The starting design was a 122-residue nanobody (VHH) that sat against a largely helical face of holo-[acyl-carrier-protein] synthase from Atribacterota, using all three CDR loops and part of its framework. The structures and all effects on binding described here were computed, not measured.

Target sequence: MKQGILVGVDIVEIERVEKAVERFGDRFLNRLFLEEELSFYRSPGRRREGIAALFCGKEAVKKLFLSKNFLLPWRQVKIEHTSGGKPEVKLSPLVPAFFEEIDISISHSHQFAIAVAIGVEKEGVNNGTG

Starting nanobody sequence: EVQLQASGGGFVQPGGSLRLSCAASGSTSGVVYIGWFRQAPGKEREFVSAIRILGKTESYYADSVKGRFTISRDNSKNTVYLQMNSLRAEDTATYYCAPDRSSPSFEDLDYWGQGTQVTVSS

Computed backbone of the complex, before any changes:
């Protein structure tokens, strides 16, 4: 049997995210992002695009979960990076295990960030869920 | 912090319509989506619909309500609506609205609020 493949995609103007950060300050960032996520972008030269990319990445994953009728809270998904810089998706244990695998790709120009999340659906009950 | 209050529930016959309101007060900082959820007696809370309120408006629906329910937003009143048409008995539930940001606990009653009862019966 084929497993379902679902996709979430988001594109955002970096300037719009930057303006939201300016208007709402650290409270905005802390409501959307985990400290571990923000710490990856502490370097001044990466912060602006990095925050927009992070926003976009989490949005892509949230849209993936909306296709499963689940509104994923911002802080229950985490975008981590491997030593080589590849983004990886980590989910809180509280999130339903709809997917046996989720992968993500994030890219940006000077003006836009884009993210694509792909999920491979689980079929049936799984003994190791959790 | 944002405070969301659901209202507009009631008793309606099958095939009828209701419009629910979700009024926001307090700070909407960090709220990107507002969602509608419902819980019938003896069942788990389930997703109904969501609308993106930050930036470009986008709307999402659970398969069970798609084509019958419409989520919308009144820019001037900081209010999200759920127009429910062609109501069925299985739509009977307490309806809640909630933001997509994290809370201290998903079972936190203060997070979900009181909800509004919708009863669809002959």
């Amino acid at each position: 049997m084929k497993q379902g493949i679902l996709v979430g995609v988001d594109i955002v103007e970096i300037e719009r995210v930057e303006k939201a950060v300016e208007r709402f300050g650290d409270r905005f960032l802390n409501r959307l992002f985990l400290e571990e996520e923000l710490s990856f972008y502490r370097s001044p030269g990466r912060r602006r695009e990095g925050i927009a990319a992070l926003f976009c990445g989490k949005e892509a994953v949230k849209k993936l979960f909306l296709s499963k009728n689940f509104l994923l809270p911002w802080r229950q998904v985490k975008i981590e990076h491997t030593s080589g810089g590849k983004p990886e998706v980590k989910l809180s244990p509280l999130v339903p295990a709809f997917f046996e695998e989720i992968d993500i790709s994030i890219s940006h120009s000077h003006q836009f960030a884009i993210a694509v999340a792909i999920g491979v659906e689980k079929e049936g009950v799984n003994n190791g869920t959790g | 912090e944002v405070q969301l209050q659901a209202s507009g529930g009631g008793f309606v016959q099958p095939g009828g319509s209701l419009r629910l309101s979700c009024a926001a007060s307090g700070s909407t900082s960090g709220v990107v989506y507002i969602g509608w959820f419902r819980q019938a007696p003896g069942k788990e809370r389930e997703f109904v619909s969501a609308i993106r309120i930050l930036g470009k408006t986008e709307s999402y629906y659970a398969d069970s309500v798609k084509g019958r329910f419409t989520i919308s937003r009144d820019n001037s009143k900081n209010t999200v609506y759920l127009q429910m048409n062609s109501l069925r008995a299985e739509d009977t539930a307490t309806y809640y609205c909630a933001p997509d940001r994290s809370s201290p606990s998903f079972e936190d009653l203060d997070y979900w609020g009181q909800g509004t009862q919708v009863t669809v019966s002959s």

Residues were numbered sequentially along each chain, not by an antibody scheme. Binder Tyr33, Phe37, Phe47, Ala50 and Asp100 gathered around Leu71, in a loop of the target. Salt bridges joined binder Arg52 to target Asp10 and Glu59, binder Glu58 to target Lys63, and binder Asp100 to target Lys62. Binder Ser29 and Leu54 rested against target Phe24 and Phe28, respectively, while target Arg31 lay near binder Glu1 and Arg101. Each step altered the parent sequence, meaning the best design up to that point, and was compared with it.

## Step 1: position 35

The CDR1 substitution p.Gly35Phe was predicted to destabilize the complex severely. Binder Gly35 had only grazed target Leu71, and with phenylalanine there the nanobody could not be placed reliably on the target. The site probably lacked room for a ring. The starting design remained the parent sequence.

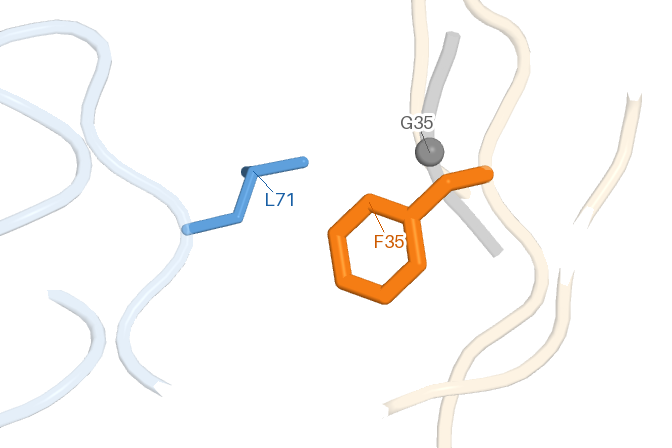
The p.Gly35Phe site beside target Leu71, with the old residue in gray, the new one in orange and the target in blue. These views use one predicted model apiece and draw its polar contacts as dashes; the text follows the consensus of the predictions, so the two can differ.

## Step 2: positions 33 and 50

With p.Tyr33Leu in CDR1 and p.Ala50Ile in CDR2, predicted affinity fell steeply, and the pair was dropped. Binder Tyr33 had hydrogen-bonded to target Glu59 and leaned on Lys62 and Leu71, while binder Ala50 also met that leucine. No dependable arrangement emerged for the variant. Leucine cannot supply the hydrogen bond, and isoleucine may have crowded its site, but the two effects were not separated.

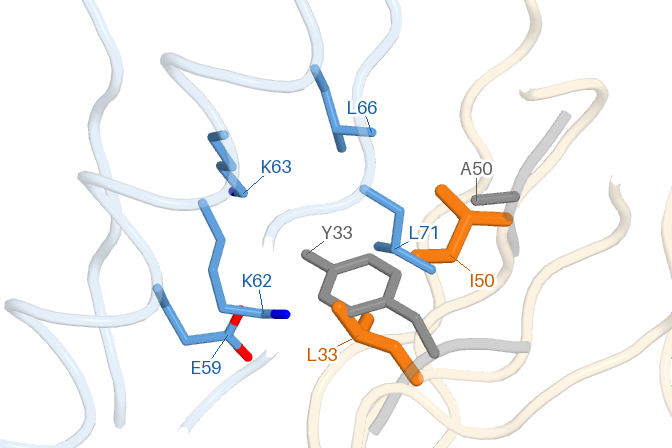
The substitutions p.Tyr33Leu and p.Ala50Ile among target Glu59, Lys62, Lys63, Leu66 and Leu71.

## Step 3: position 104

The CDR3 substitution p.Pro104Tyr raised predicted affinity and entered the parent sequence. Proline had made no lasting contact, whereas tyrosine reached target Leu94. Nearby, binder Arg101 gained a main-chain hydrogen bond with target Trp74 and no longer sat near the like charge of target Arg31, although binder Phe37 lost touch with target Leu71. The benefit may have come from the loop resettling as much as from the ring itself.

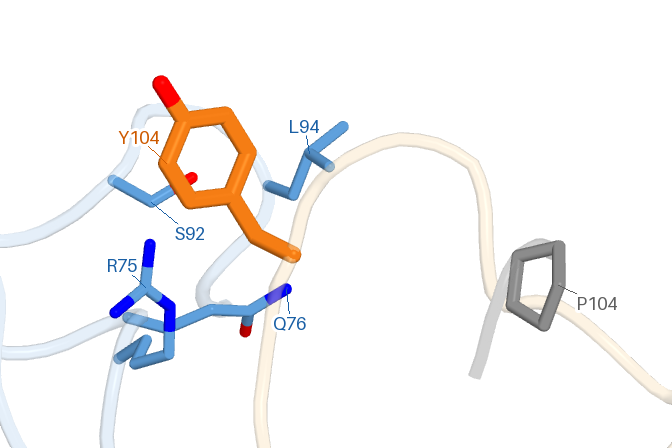
The p.Pro104Tyr site near target Arg75, Gln76, Ser92 and Leu94, with the old binder overlaid on the new pose.

## Step 4: positions 50 and 54

Combining p.Ala50Met and p.Leu54Phe in CDR2 left predicted affinity about level, so neither was kept. Methionine reached target Leu66 and Leu71. Where binder Leu54 had met only target Phe28, phenylalanine added target Arg16, Val17, Ala20 and Phe55. Binder Tyr33, Phe47 and Asp100 meanwhile gave up contacts with target Lys62, Asn69 and Leu71, respectively, which may have offset the gains.

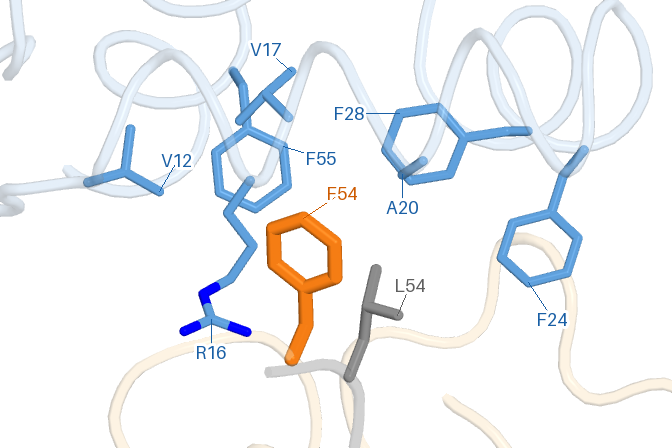
The p.Leu54Phe site with target Arg16, Val17, Ala20, Phe28, Phe55 and their neighbors.

## Step 5: positions 55 and 104

The pair p.Gly55Pro and p.Tyr104Asp was predicted to leave the stability of the complex essentially unchanged. In CDR2, proline lay against target Arg16 and Phe55, with a backbone hydrogen bond to the arginine. In CDR3, aspartate gave up the contact with target Leu94 and only brushed target Arg75. A gain and a loss may have cancelled, or both may have been small. The parent sequence stood.

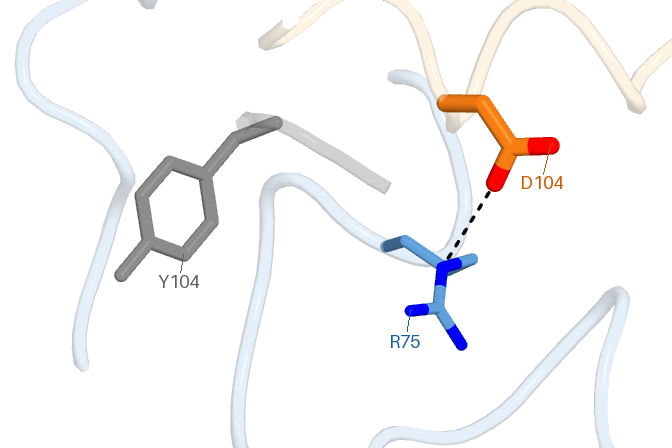
The p.Tyr104Asp site near target Arg75, with the old binder overlaid on the new pose.

## Step 6: positions 100 and 102

Together, p.Asp100Trp and p.Ser102Asp in CDR3 were predicted to destabilize the complex greatly and were discarded. Binder Asp100 had formed a salt bridge with target Lys62 and a hydrogen bond to target Trp74. Binder Ser102 had touched target Arg31 and bonded to the main chain of target Arg75. The variant found no trustworthy placement. Exchanging a well-paired carboxylate for a bulky indole was a plausible cause, though it was not tested alone.

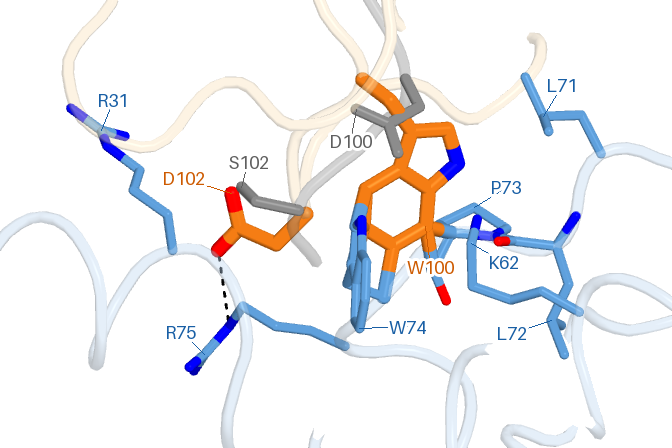
The substitutions p.Asp100Trp and p.Ser102Asp with target residues including Arg31, Lys62, Leu71, Trp74 and Arg75.

## Step 7: positions 29 and 101

After p.Ser29Asp in CDR1 and p.Arg101Asp in CDR3, predicted affinity rose, and both were carried forward. Binder Asp29 touched target Phe24, as serine had. Binder Asp101 exchanged the arginine's contacts with target Pro73 and Trp74 for a salt bridge to target Arg31. Binder Phe37 and Ala50 returned to target Leu71, and binder Asp100 recovered its main-chain bond with target Trp74, although binder Arg52 lost its bridge to target Asp10. The new charge pair was the likelier source of the gain, but neither substitution was isolated.

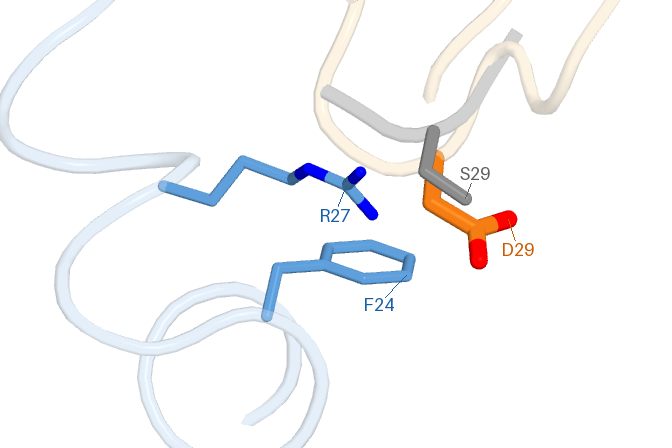
The p.Ser29Asp site beside target Phe24 and Arg27.

## Step 8: positions 31 and 32

Introducing p.Val31Asp and p.Val32Leu into CDR1 made predicted affinity fall sharply, and the parent sequence was retained. The local contacts did not explain this: binder Asp31 formed a salt bridge with target Arg31, and binder Leu32 added target Phe28 and Phe55 to valine's partners. Elsewhere, however, binder Ala50 left target Leu71, binder Leu54 left target Phe28, and binder Asp100 lost its main-chain bond with target Trp74. The new side chains may have competed for surface that was already well served.

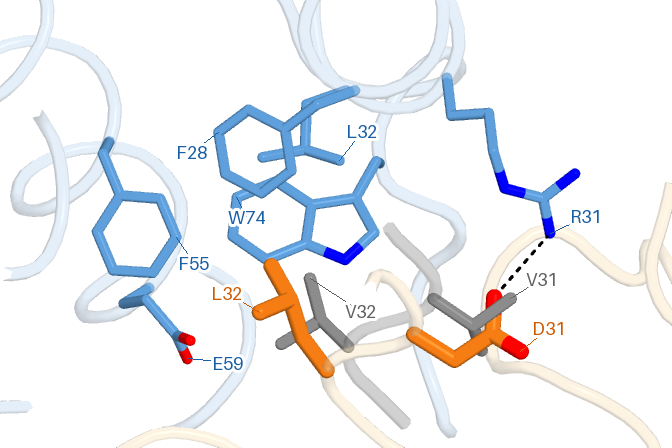
The substitutions p.Val31Asp and p.Val32Leu against target Phe28, Arg31, Leu32, Phe55, Glu59 and Trp74.

## Step 9: position 30

The CDR1 substitution p.Gly30Phe was predicted to destabilize the complex and was not kept. Glycine had skimmed target Phe24, Phe28, Arg31 and Leu32, while phenylalanine made fuller contact with target Phe24, Arg27, Phe28 and Arg31. A hydrogen bond from binder Asp63 to target Asn69 disappeared. Since the added surface did not help, glycine's small size or backbone freedom may have mattered more.

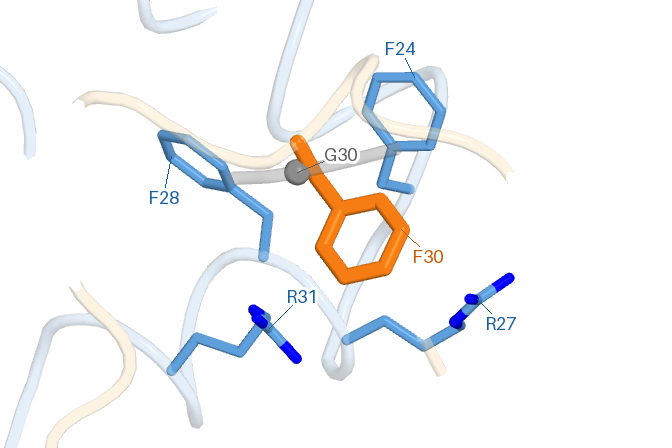
The p.Gly30Phe site facing target Phe24, Arg27, Phe28 and Arg31.

## Step 10: positions 50 and 54

When p.Ala50Trp accompanied p.Leu54Phe, predicted affinity fell far below that of the parent sequence, which stayed in place. Tryptophan still touched target Leu71, but the nanobody shifted, separating binder Phe47 from target Asn69 and Leu71, and binder Ala62 from target Asn69. Binder Phe54 had the same partners as in the neutral step 4. That comparison implicated tryptophan, whose rigid ring probably could not fit where flexible methionine had.

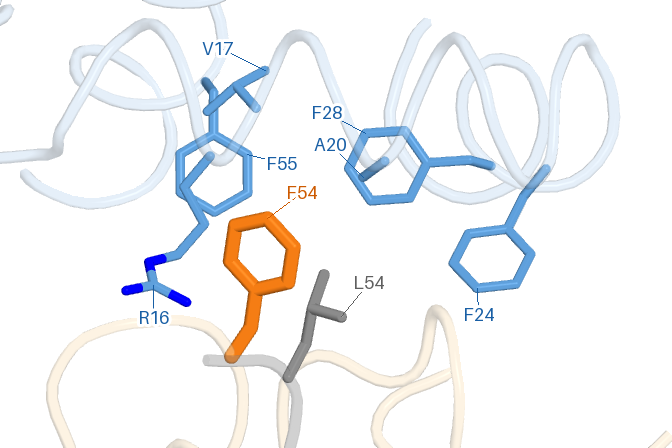
The p.Leu54Phe site among target Arg16, Val17, Ala20, Phe24, Phe28 and Phe55.

## Step 11: position 55

On its own, p.Gly55Ile made no appreciable difference to predicted affinity and was not adopted. Glycine had scarcely reached target Arg16. Isoleucine gained a backbone hydrogen bond to that residue and covered it along with target Val17, Ala20, Phe28 and Phe55. This mostly nonpolar patch evidently had room for a side chain, though the contacts did not explain the lack of benefit.

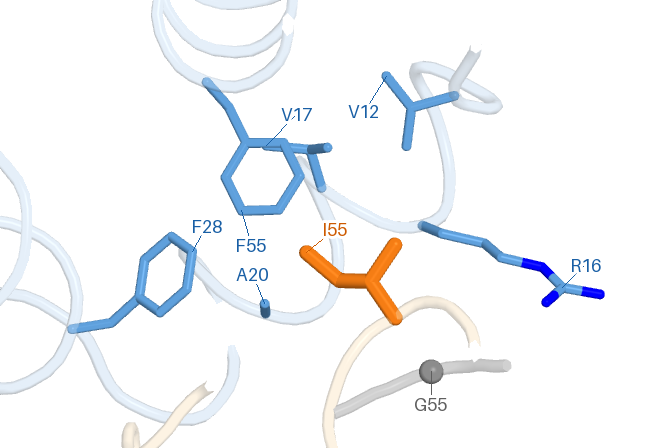
The p.Gly55Ile site with target Val12, Arg16, Val17, Ala20, Phe28 and Phe55.

## Step 12: positions 33 and 35

The CDR1 pair p.Tyr33Phe and p.Gly35Pro was predicted to destabilize the complex strongly and was set aside. Phenylalanine stayed against target Glu59 and Lys62 and added Trp74, but had no hydroxyl to bond to the glutamate. Proline pressed against target Leu71, which binder Ala50 no longer reached, and the main-chain bond between binder Asp100 and target Trp74 was lost. The missing hydroxyl, proline's constraint on the backbone, or both could have been responsible.

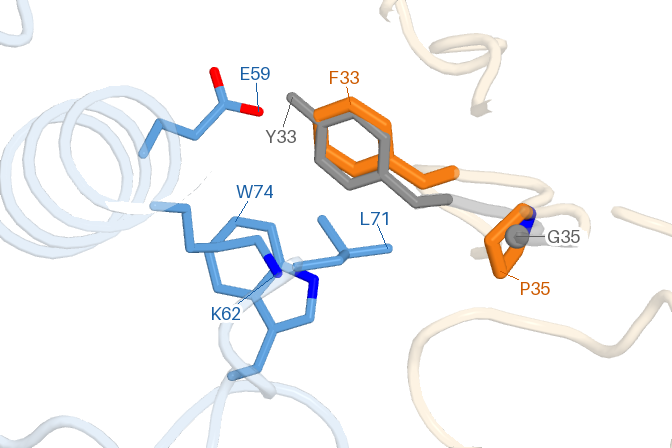
The substitutions p.Tyr33Phe and p.Gly35Pro near target Glu59, Lys62, Leu71 and Trp74.

## Step 13: positions 30 and 101

With p.Gly30Ile and p.Asp101Ser, predicted affinity fell, and neither was retained. Isoleucine settled against target Phe24, Phe28 and Arg31, while binder Val32 and Leu54 lost target Leu32 and Phe28, respectively. Uncharged serine could not maintain the salt bridge to target Arg31. Because a larger residue at binder position 30 had been unfavorable by itself in step 9, the decline could not be assigned to the lost bridge alone.

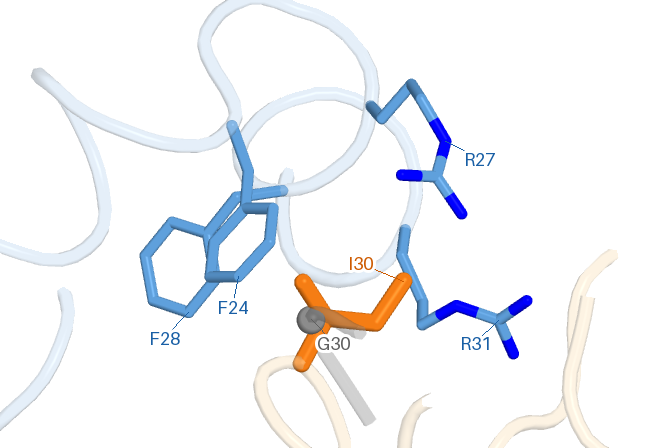
The p.Gly30Ile site facing target Phe24, Arg27, Phe28 and Arg31.

## Step 14: positions 103 and 106

The CDR3 substitutions p.Ser103Asn and p.Phe106Ile were predicted neither to stabilize nor to destabilize the complex noticeably. Binder position 103 had no persistent partner before or after, and isoleucine gave up the contact between binder Phe106 and target Pro73. That contact therefore seemed to contribute little. The parent sequence was unchanged.

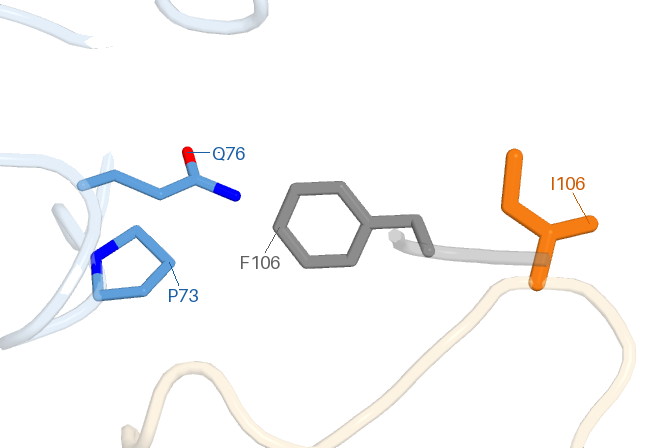
The p.Phe106Ile site near target Pro73 and Gln76.

## Step 15: position 106

Under p.Phe106Tyr, predicted affinity held roughly steady, and the substitution was not taken up. Tyrosine, which differs from phenylalanine only by a hydroxyl, lost target Pro73 and found no regular partner in its place. As in step 14, the contact with the proline appeared dispensable.

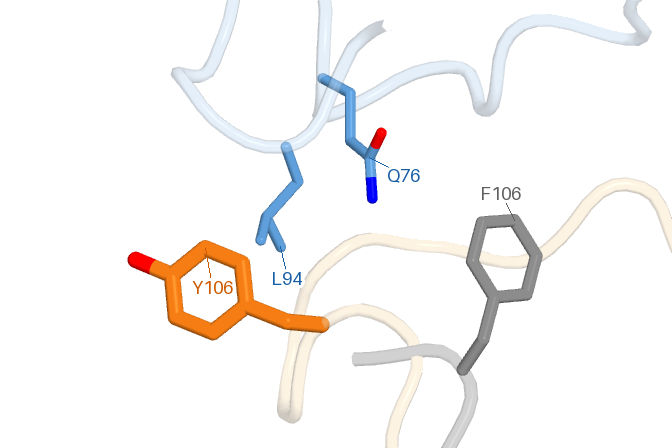
The p.Phe106Tyr site with target Gln76 and Leu94, with the old binder overlaid on the new pose.

## Step 16: positions 55 and 106

The combination of p.Gly55Phe and p.Phe106Tyr was predicted to stabilize the complex and became the parent sequence. Where glycine had offered almost nothing, binder Phe55 spread over target Val12, Arg16, Val17, Ala20 and Phe55, with a backbone hydrogen bond to the arginine. Binder position 106 traded target Pro73 for Phe70. Binder Tyr33 also gained target Leu66 and Leu71, and binder Arg52 restored its bridge to target Asp10.

Since p.Phe106Tyr alone had been neutral, the gain pointed to p.Gly55Phe, although the two may have cooperated. The flat aromatic ring, which reached target Val12, perhaps fitted the patch better than proline or isoleucine had.

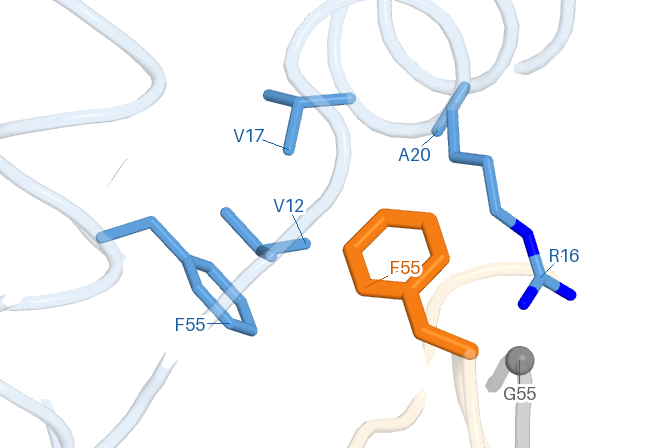
The p.Gly55Phe site with target Val12, Arg16, Val17, Ala20 and Phe55.

## Step 17: position 103

The CDR3 substitution p.Ser103Pro left predicted affinity much as it was, and the parent sequence kept serine. Both residues made only glancing contact with target Gln76. This marginal position apparently accepted a stiffer backbone without profiting from it.

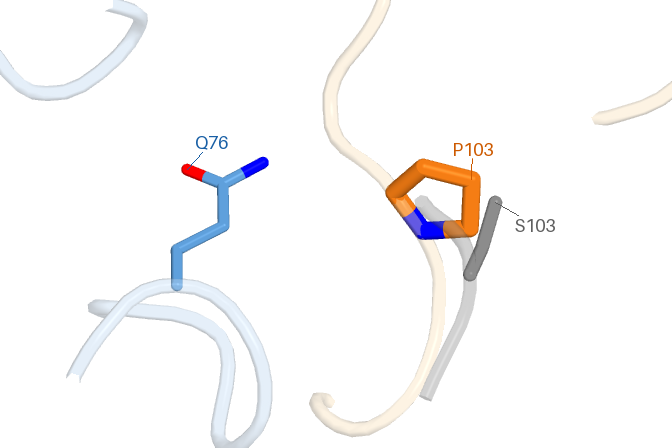
The p.Ser103Pro site beside target Gln76.

## Step 18: positions 29 and 104

Pairing p.Asp29Ala with the reversion p.Tyr104Pro had little effect on predicted affinity, and neither was carried forward. Alanine still touched target Phe24 but lacked the backbone hydrogen bond to target Arg31. Binder Tyr104 by now only brushed target Gln76, whereas proline gained a backbone hydrogen bond to it. Unless opposing effects cancelled, neither binder Asp29 nor Tyr104 was essential in this setting.

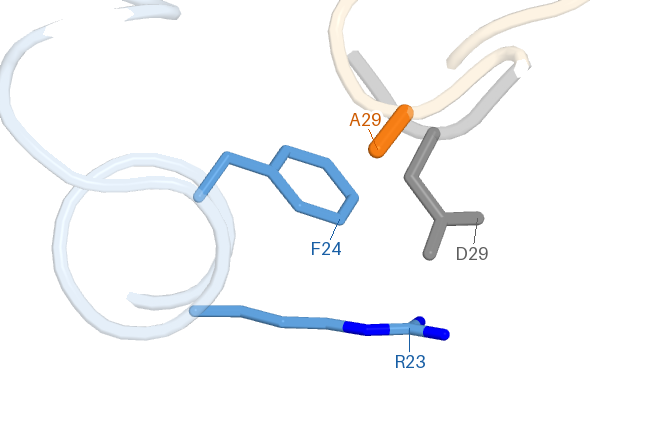
The p.Asp29Ala site beside target Arg23 and Phe24.

## The resulting design and the target's preferences

The best design overall came from step 16. It carried p.Ser29Asp, p.Gly55Phe, p.Arg101Asp, p.Pro104Tyr and p.Phe106Tyr. Its interface was modelled with confidence, and its predicted affinity was far above that of the starting design.

Final nanobody sequence: EVQLQASGGGFVQPGGSLRLSCAASGSTDGVVYIGWFRQAPGKEREFVSAIRILFKTESYYADSVKGRFTISRDNSKNTVYLQMNSLRAEDTATYYCAPDDSSYSYEDLDYWGQGTQVTVSS

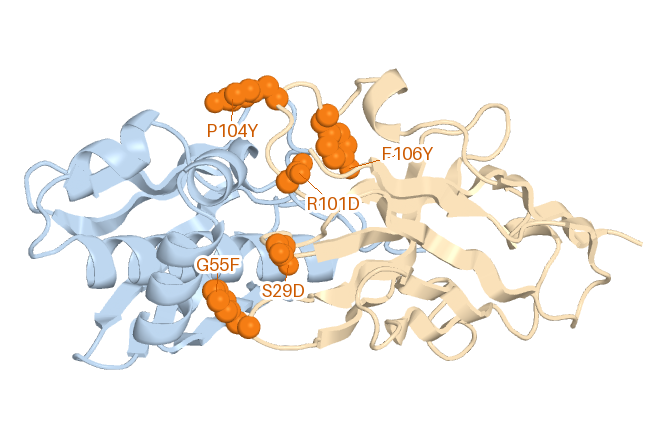
The whole final complex, with the target in pale blue, the binder in pale orange and the side chains that differ from the start as orange spheres.

The predictions favored preserving the nonpolar enclosure of target Leu71 and the polar contacts beside it. On the binder, that meant aromatic residues at 37 and 47, glycine at 35, and a small or flexible residue at 50. It also meant keeping binder Tyr33 for target Glu59 and binder Asp100 for target Lys62 and Trp74, although each was replaced only alongside another residue. Binder Arg52 and Glu58 supplied further salt bridges but were never varied.

Beyond this core, the predictions favored phenylalanine at binder position 55, over the patch around target Val12, Val17 and Ala20. Less certainly, they favored an acidic residue at binder position 101, opposite target Arg31. Binder positions 29, 103 and 106 were tolerant, and the advantage of tyrosine at 104 seemed to depend on its surroundings.

The changes to avoid, by these predictions, were larger residues in place of binder Gly30 or Gly35, tryptophan at 50, and the joint replacement of binder Val31 and Val32 by aspartate and leucine. Added contact was a poor guide by itself, since several variants touched more of the target while predicted affinity stayed level or fell.